A phenylalanine marks one end of this site on 5-carboxymethyl-2-hydroxymuconate isomerase from Alphaproteobacteria, where a helix runs alongside a β-strand. All structures and binding outcomes described here were computational predictions, and none was measured.

Target sequence: MPHVIVEYSANLEDTLDVSGLIDDVHRCAIDSKVADIAAIRTRAERRSNARVGDGNPANAFVHVTARLRIGRSEEIRTALAEALLAVIDKRMTRAFEKHPTAITVEIEEIDNITARKNTVRSAAGRAA

Starting binder (86 residues): QAAAASAAVARALRLLRRVVKEARRRAGKGGRSKRYTIEIWRNKDGSVSFMLTIETRSKDKGGRRRRRRVVIVVYRDRRKKKKKKQ

Computed backbone of the complex, before any changes:
Amino acid sequence: MPHVIVEYSANLEDTLDVSGLIDDVHRCAIDSKVADIAAIRTRAERRSNARVGDGNPANAFVHVTARLRIGRSEEIRTALAEALLAVIDKRMTRAFEKHPTAITVEIEEIDNITARKNTVRSAAGRAA
Amino acid sequence: QAAAASAAVARALRLLRRVVKEARRRAGKGGRSKRYTIEIWRNKDGSVSFMLTIETRSKDKGGRRRRRRVVIVVYRDRRKKKKKKQ
Repeated sequence: MPHVIVEYSANLEDTLDVSGLIDDVHRCAIDSKVADIAAIRTRAERRSNARVGDGNPANAFVHVTARLRIGRSEEIRTALAEALLAVIDKRMTRAFEKHPTAITVEIEEIDNITARKNTVRSAAGRAA
Repeated sequence: QAAAASAAVARALRLLRRVVKEARRRAGKGGRSKRYTIEIWRNKDGSVSFMLTIETRSKDKGGRRRRRRVVIVVYRDRRKKKKKKQ
């Protein structure tokens, strides 16, 4: 079940190899041993409407969220956060030359299996 | 510039390891971190700021769900302008 979600500001697309970053981030999730490889889902979203910091259009961000099932040790979660931050930093080498950038890594545990099954039950009115 | 970014990230990672190790030692009594957020900002003047946030979840005696957040540190590069001359 790990969902690894990369979001980045659109002003990075000329200096950030997004496909390569997705590969690196996915490898981090595999190597962290947080789950079977078949359960890992990694994706990226380009954000064309963003304000970062003081709003200067040169400011950029990269945000990676790893959403994990509850039960992984703090050591495993911390190691994953460190690995993710390292691969982002490596991929951002050219982008840093042009953009003040906020890099965020967020590790989040999900402990509500029912919420996962009922994501749109009440909103859709046709759960089940 | 690229090298400076890597050094800043390396410092943030070393601080993160220390803070998490200490938090784990203290949280051995039942508090469980549910979310870790590490943010690194590279500023125009070359300085680096970072913030580590740990969100924990626990329940109080009334059974009410309670979310507690601990914002750990905002670090700024304190390079001495006075330089060092050697």

The starting binder paired its first strand with the target's strand from Thr101 to Glu109, placing binder Arg42 against that phenylalanine, Phe96. Its first helix lay along the target's helix from Glu74 to Asp89. Each trial altered the current lead, initially this design, and was compared with it.

## Trial 1: A2P

A2P, at the start of the binder's first helix, made no real difference to the prediction and was not kept. Neither alanine nor proline made steady contact with the target.

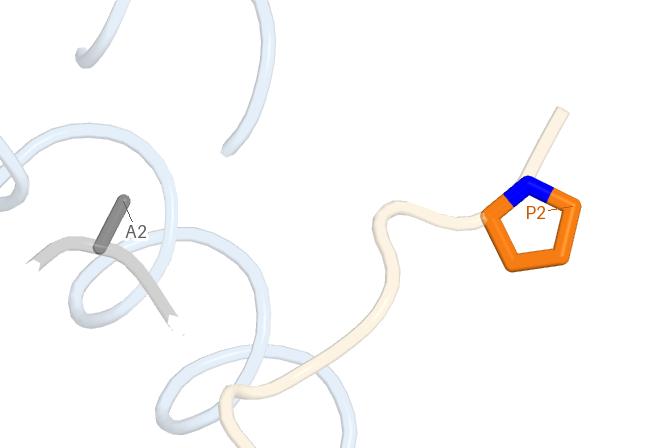
A2P, with the old binder overlaid on the new pose and no target residue near enough to draw; close-ups show old side chains in gray, new ones in orange and target residues in blue. Here and below, any dashes link polar atoms that lie close in one sampled model; the text counts only contacts that most of the models share.

## Trial 2: K44G

With K44G, the modelled interface was about as good as before, so the lysine stayed. Both residues only grazed target Pro100 from this binder loop, suggesting that the lysine contributed little.

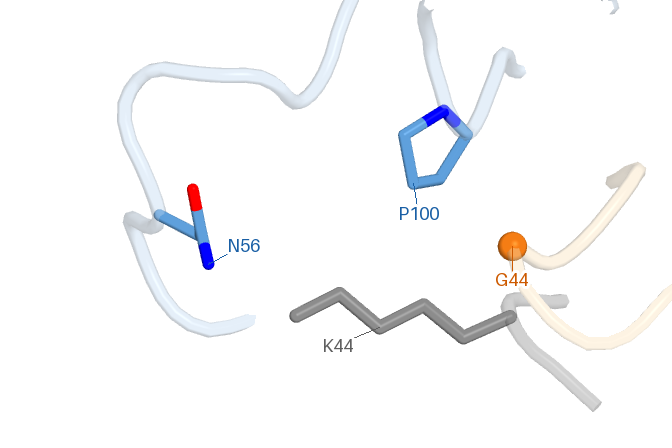
K44G with target Asn56 and Pro100.

## Trial 3: Y36L and I40L

Y36L and I40L, both in the pairing strand, came out ahead in the prediction and were carried forward. Leu36 retained the backbone bond and packing with target Ile107 but lost the tyrosine's contact with Arg77. Leu40 packed against target Ile103 instead of Leu85, while binder Ile38 gained contact with Ala81. The leucines may have fitted better between the target's strand and helix, though neither was tested alone.

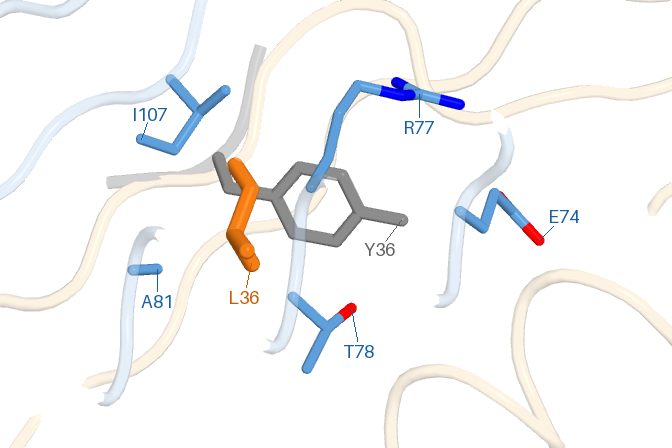
Y36L with target Glu74, Arg77, Thr78, Ala81 and Ile107.

## Trial 4: K44L

K44L was predicted to stabilize the complex and entered the current lead. Lysine had rested against target Pro100 alone, whereas leucine also reached Lys98 and His99. A branched, nonpolar side chain probably covered this patch better than either lysine or glycine.

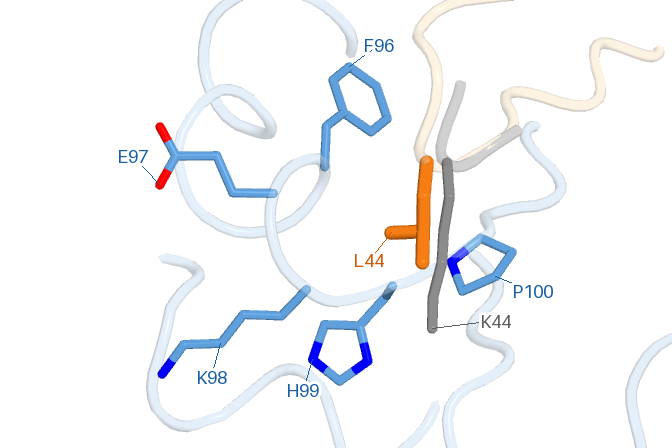
K44L with target Phe96 through Pro100.

## Trial 5: E39P

E39P was expected to be a far weaker binder and was discarded. The glutamate had only brushed target Ile103 and Thr104, yet with proline no reliable bound arrangement emerged. Proline restricts the backbone and lacks an amide hydrogen, so it probably distorted the strand between binder residues 38 and 40, both hydrogen-bonded to the target.

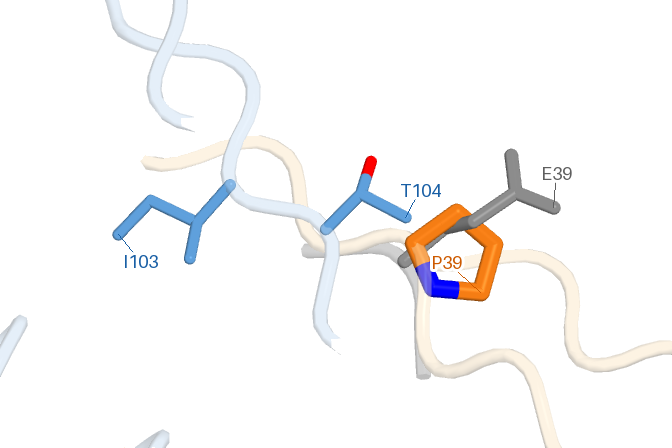
E39P with target Ile103 and Thr104.

## Trial 6: K34Y

The modelled interface improved with K34Y, which was retained. Tyrosine preserved the strand's backbone bond to target Glu109 but gave up the lysine's salt bridge to Glu108, and hydrogen bonds to target Asp89 and Glu106 disappeared elsewhere. The contacts did not explain the gain.

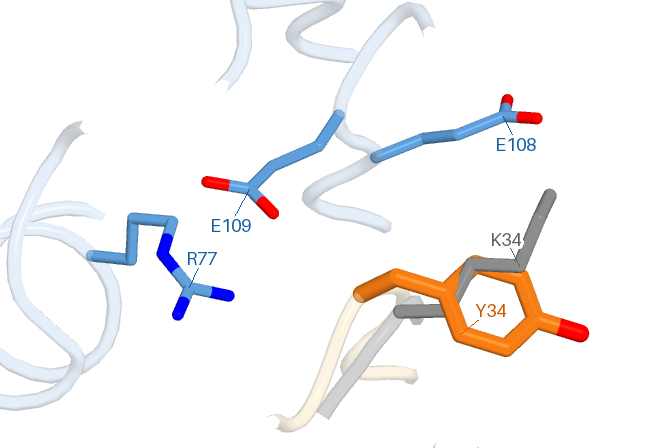
K34Y with target Arg77, Glu108 and Glu109.

## Trial 7: L13A, Y34L, R35A and W41L

Together, L13A, Y34L, R35A and W41L fell far behind in the prediction and were dropped. In the binder's helix, Ala13 lost the leucine's packing on target Glu82 and Leu85. In its strand, Leu34 bonded to target Arg77 in place of Glu109, Ala35 forfeited the salt bridges to Glu106 and Glu108, and Leu41 kept Ala102 but lost Val52. Trimming so many side chains probably cost both buried surface and charge pairing, but no single change could be blamed.

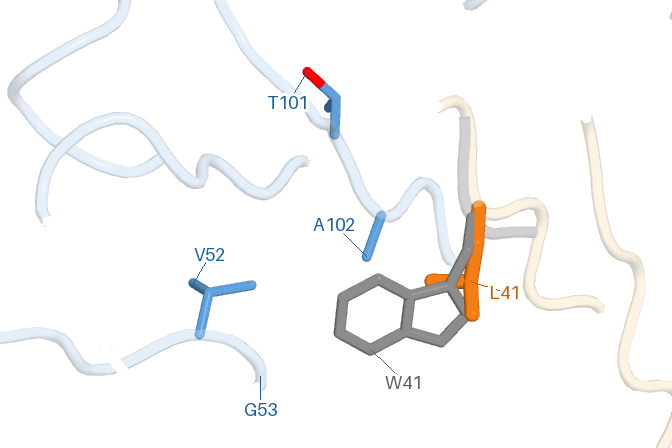
W41L with target Val52, Gly53, Thr101 and Ala102.

## Trial 8: L16H and T37Y

L16H with T37Y was predicted to destabilize the complex severely, and neither was kept. His16 in the binder's helix still lay against target Thr78. Tyr37 packed on target Thr104 and Glu106, which the threonine had scarcely reached, while binder Arg35 lost its salt bridge to Glu108. A polar histidine between the helices or crowding by the tyrosine might have been responsible.

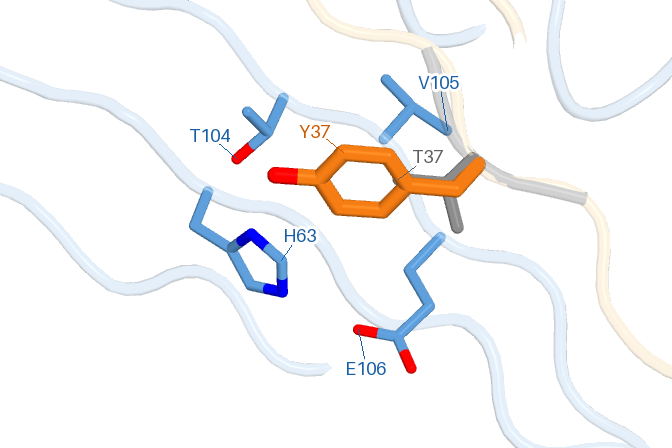
T37Y with target His63, Thr104, Val105 and Glu106.

## Trial 9: R17L, V20R, R24L and S33T

The combination of R17L, V20R, R24L and S33T left predicted binding about level and was not adopted. The helix leucines surrendered salt bridges to target Glu74, Glu75 and Glu82, while Arg20 added hydrogen bonds to Thr78 and the Glu74 backbone. In the strand, Thr33 kept most of the serine's bonding. Gains and losses may have cancelled.

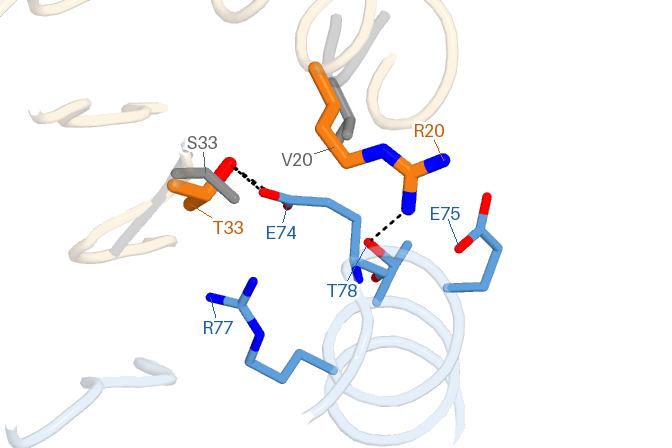
S33T and V20R with target Glu74, Glu75, Arg77 and Thr78.

## Trial 10: Y34A and L44P

The modelled interface deteriorated with Y34A and L44P, so both were set aside. Ala34 maintained the backbone bond to target Glu109, and Pro44 touched His99 and Pro100 but no longer Lys98. Reduced coverage of that patch, a stiffer loop or removal of the tyrosine ring could each have contributed.

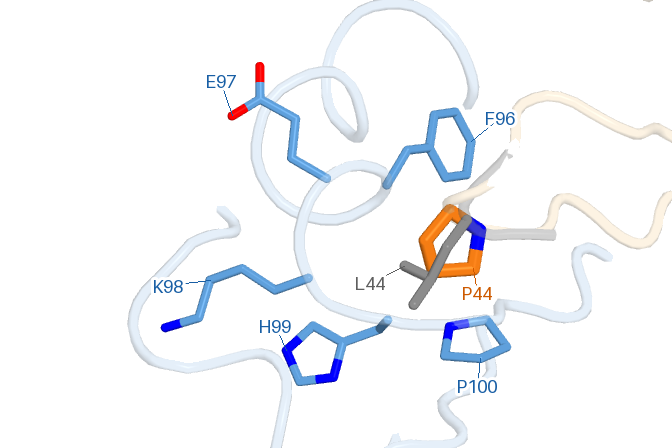
L44P with target Phe96 through Pro100.

## Trial 11: R66N

R66N, in the binder's third strand, was expected neither to help nor to hurt, and the current lead stood. Arginine had made only marginal contact with target Asp111, and asparagine made no steady contact, consistent with a peripheral position.

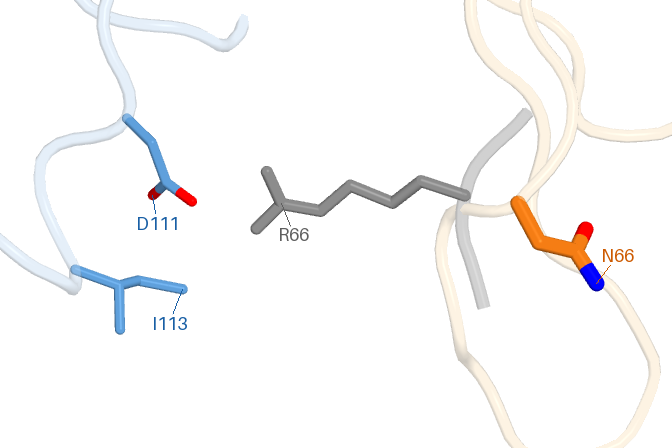
R66N with target Asp111 and Ile113.

## Trial 12: S33I

S33I was expected to be a stronger binder and became the current lead. Isoleucine lost the serine's side-chain hydrogen bonds to target Glu74 and Arg77 but kept the backbone bonds and the packing on Glu74. A salt bridge to target Glu75 also passed from binder Arg24 to Arg17. Isoleucine may have covered the glutamate's carbon chain better than the small hydroxyl side chain did.

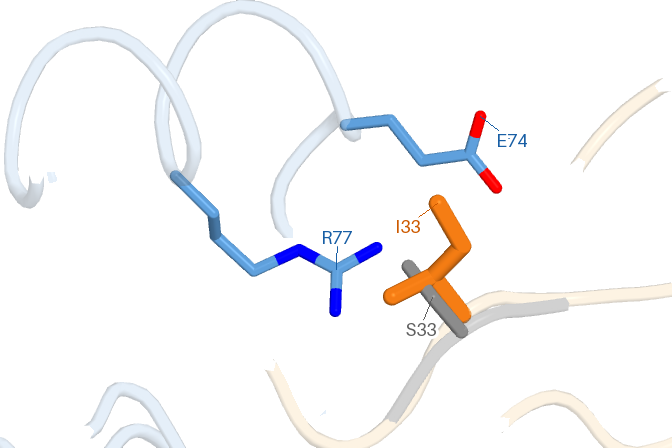
S33I with target Glu74 and Arg77.

## Trial 13: A5N, V20L, L40F and R42L

A5N, V20L, L40F and R42L together produced no clear shift in the prediction and were not retained. Asn5, Leu20 and Phe40 gained packing on target Phe96, Thr78 and Leu85, respectively, and Leu42 matched the arginine's contacts. However, binder Val9 lost Leu85 and Leu16 lost Thr78, so the larger residues may simply have displaced their neighbours.

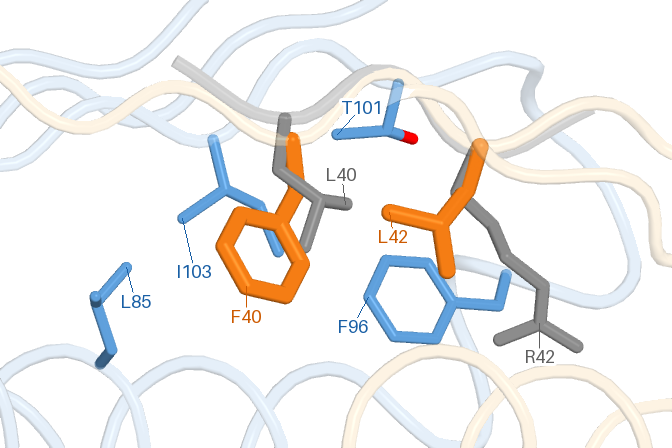
R42L and L40F with target Leu85, Phe96, Thr101 and Ile103.

## Trial 14: R42L

R42L alone was also neutral in the prediction, and arginine remained. Both residues packed against target Phe96 and bonded through the backbone to Thr101, suggesting that the positive charge mattered little.

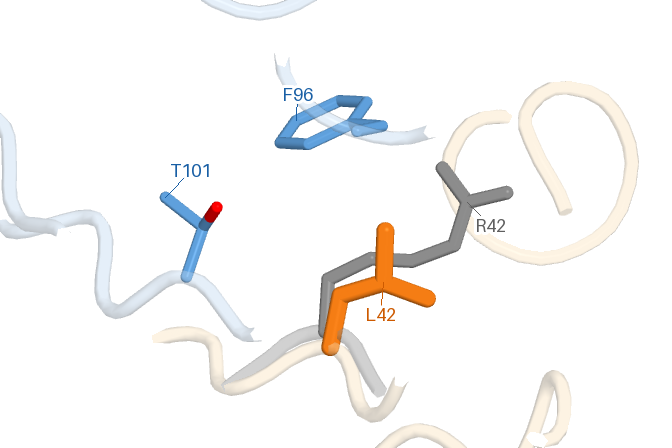
R42L with target Phe96 and Thr101.

## Trial 15: V9A

Predicted binding hardly moved with V9A, which was not carried forward. Alanine at this helix position still touched target Asp89 but lost Leu85, a contact that appeared dispensable.

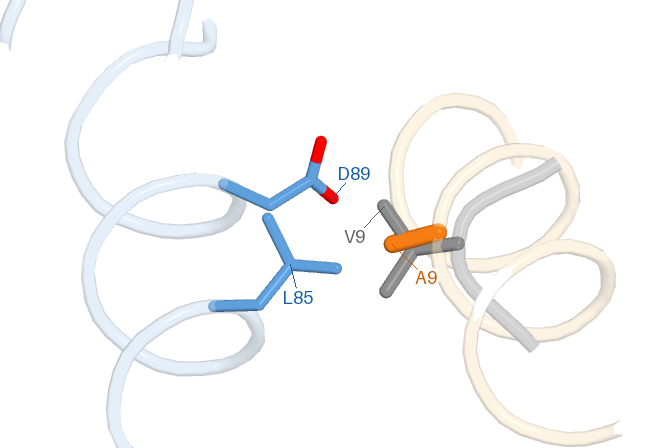
V9A with target Leu85 and Asp89.

## Trial 16: L13M, I54A, R57V and K85V

L13M, I54A, R57V and K85V were jointly expected to help and were kept. Met13 stayed against target Glu82 and exchanged Leu85 for Ala86. The other new residues, in the binder's second strand and terminal loop, made no steady target contact. Elsewhere, binder Leu36 gained packing on target Arg77, and binder Arg32 moved out of close range of that like charge. The flexible methionine may have fitted the target helix better, but its effect was not isolated.

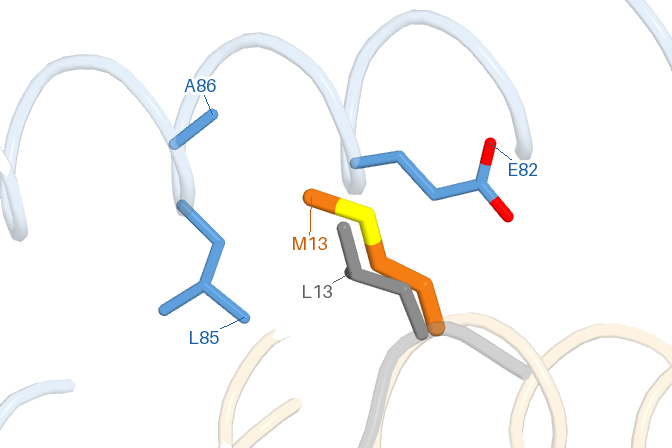
L13M with target Glu82, Leu85 and Ala86.

## The final design

Trial 16 gave the best design, which came out far ahead of the start in the prediction and had a confidently modelled interface.

Final binder: QAAAASAAVARAMRLLRRVVKEARRRAGKGGRIYRLTIELWRNLDGSVSFMLTAETVSKDKGGRRRRRRVVIVVYRDRRKKKKKVQ

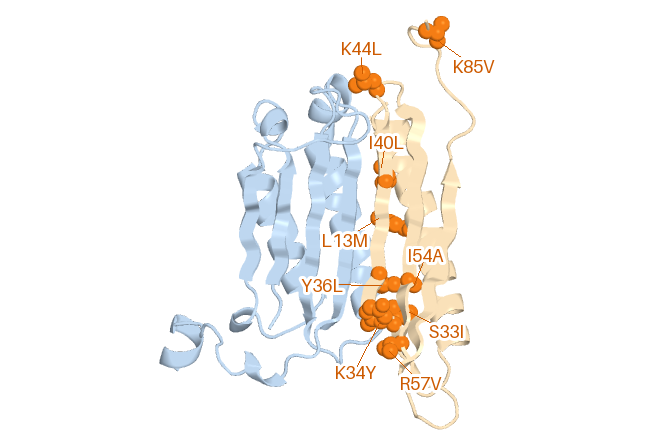
The final complex, with the target in pale blue, the binder in pale orange and side chains differing from the start as orange spheres.

The predictions favored an unbroken binder strand paired through residues 34, 36, 38, 40 and 42 with target Glu109 to Thr101. Aliphatic side chains suited binder positions 36, 38 and 40, and single changes supported isoleucine at 33, tyrosine at 34 and leucine at 44, against target Lys98 to Pro100. Position 42 accepted arginine or leucine against target Phe96.

The favored design also retained Arg35 opposite target Glu106 and Glu108, and Trp41 against Val52 and Ala102. Its helix offered nonpolar residues at 13 and 16, with arginines at 17 and 24 facing the target's glutamates, although none of these positions was varied alone. The predictions argued against proline in the middle of the pairing strand, trimming several interface side chains at once, and the combinations L16H with T37Y and Y34A with L44P.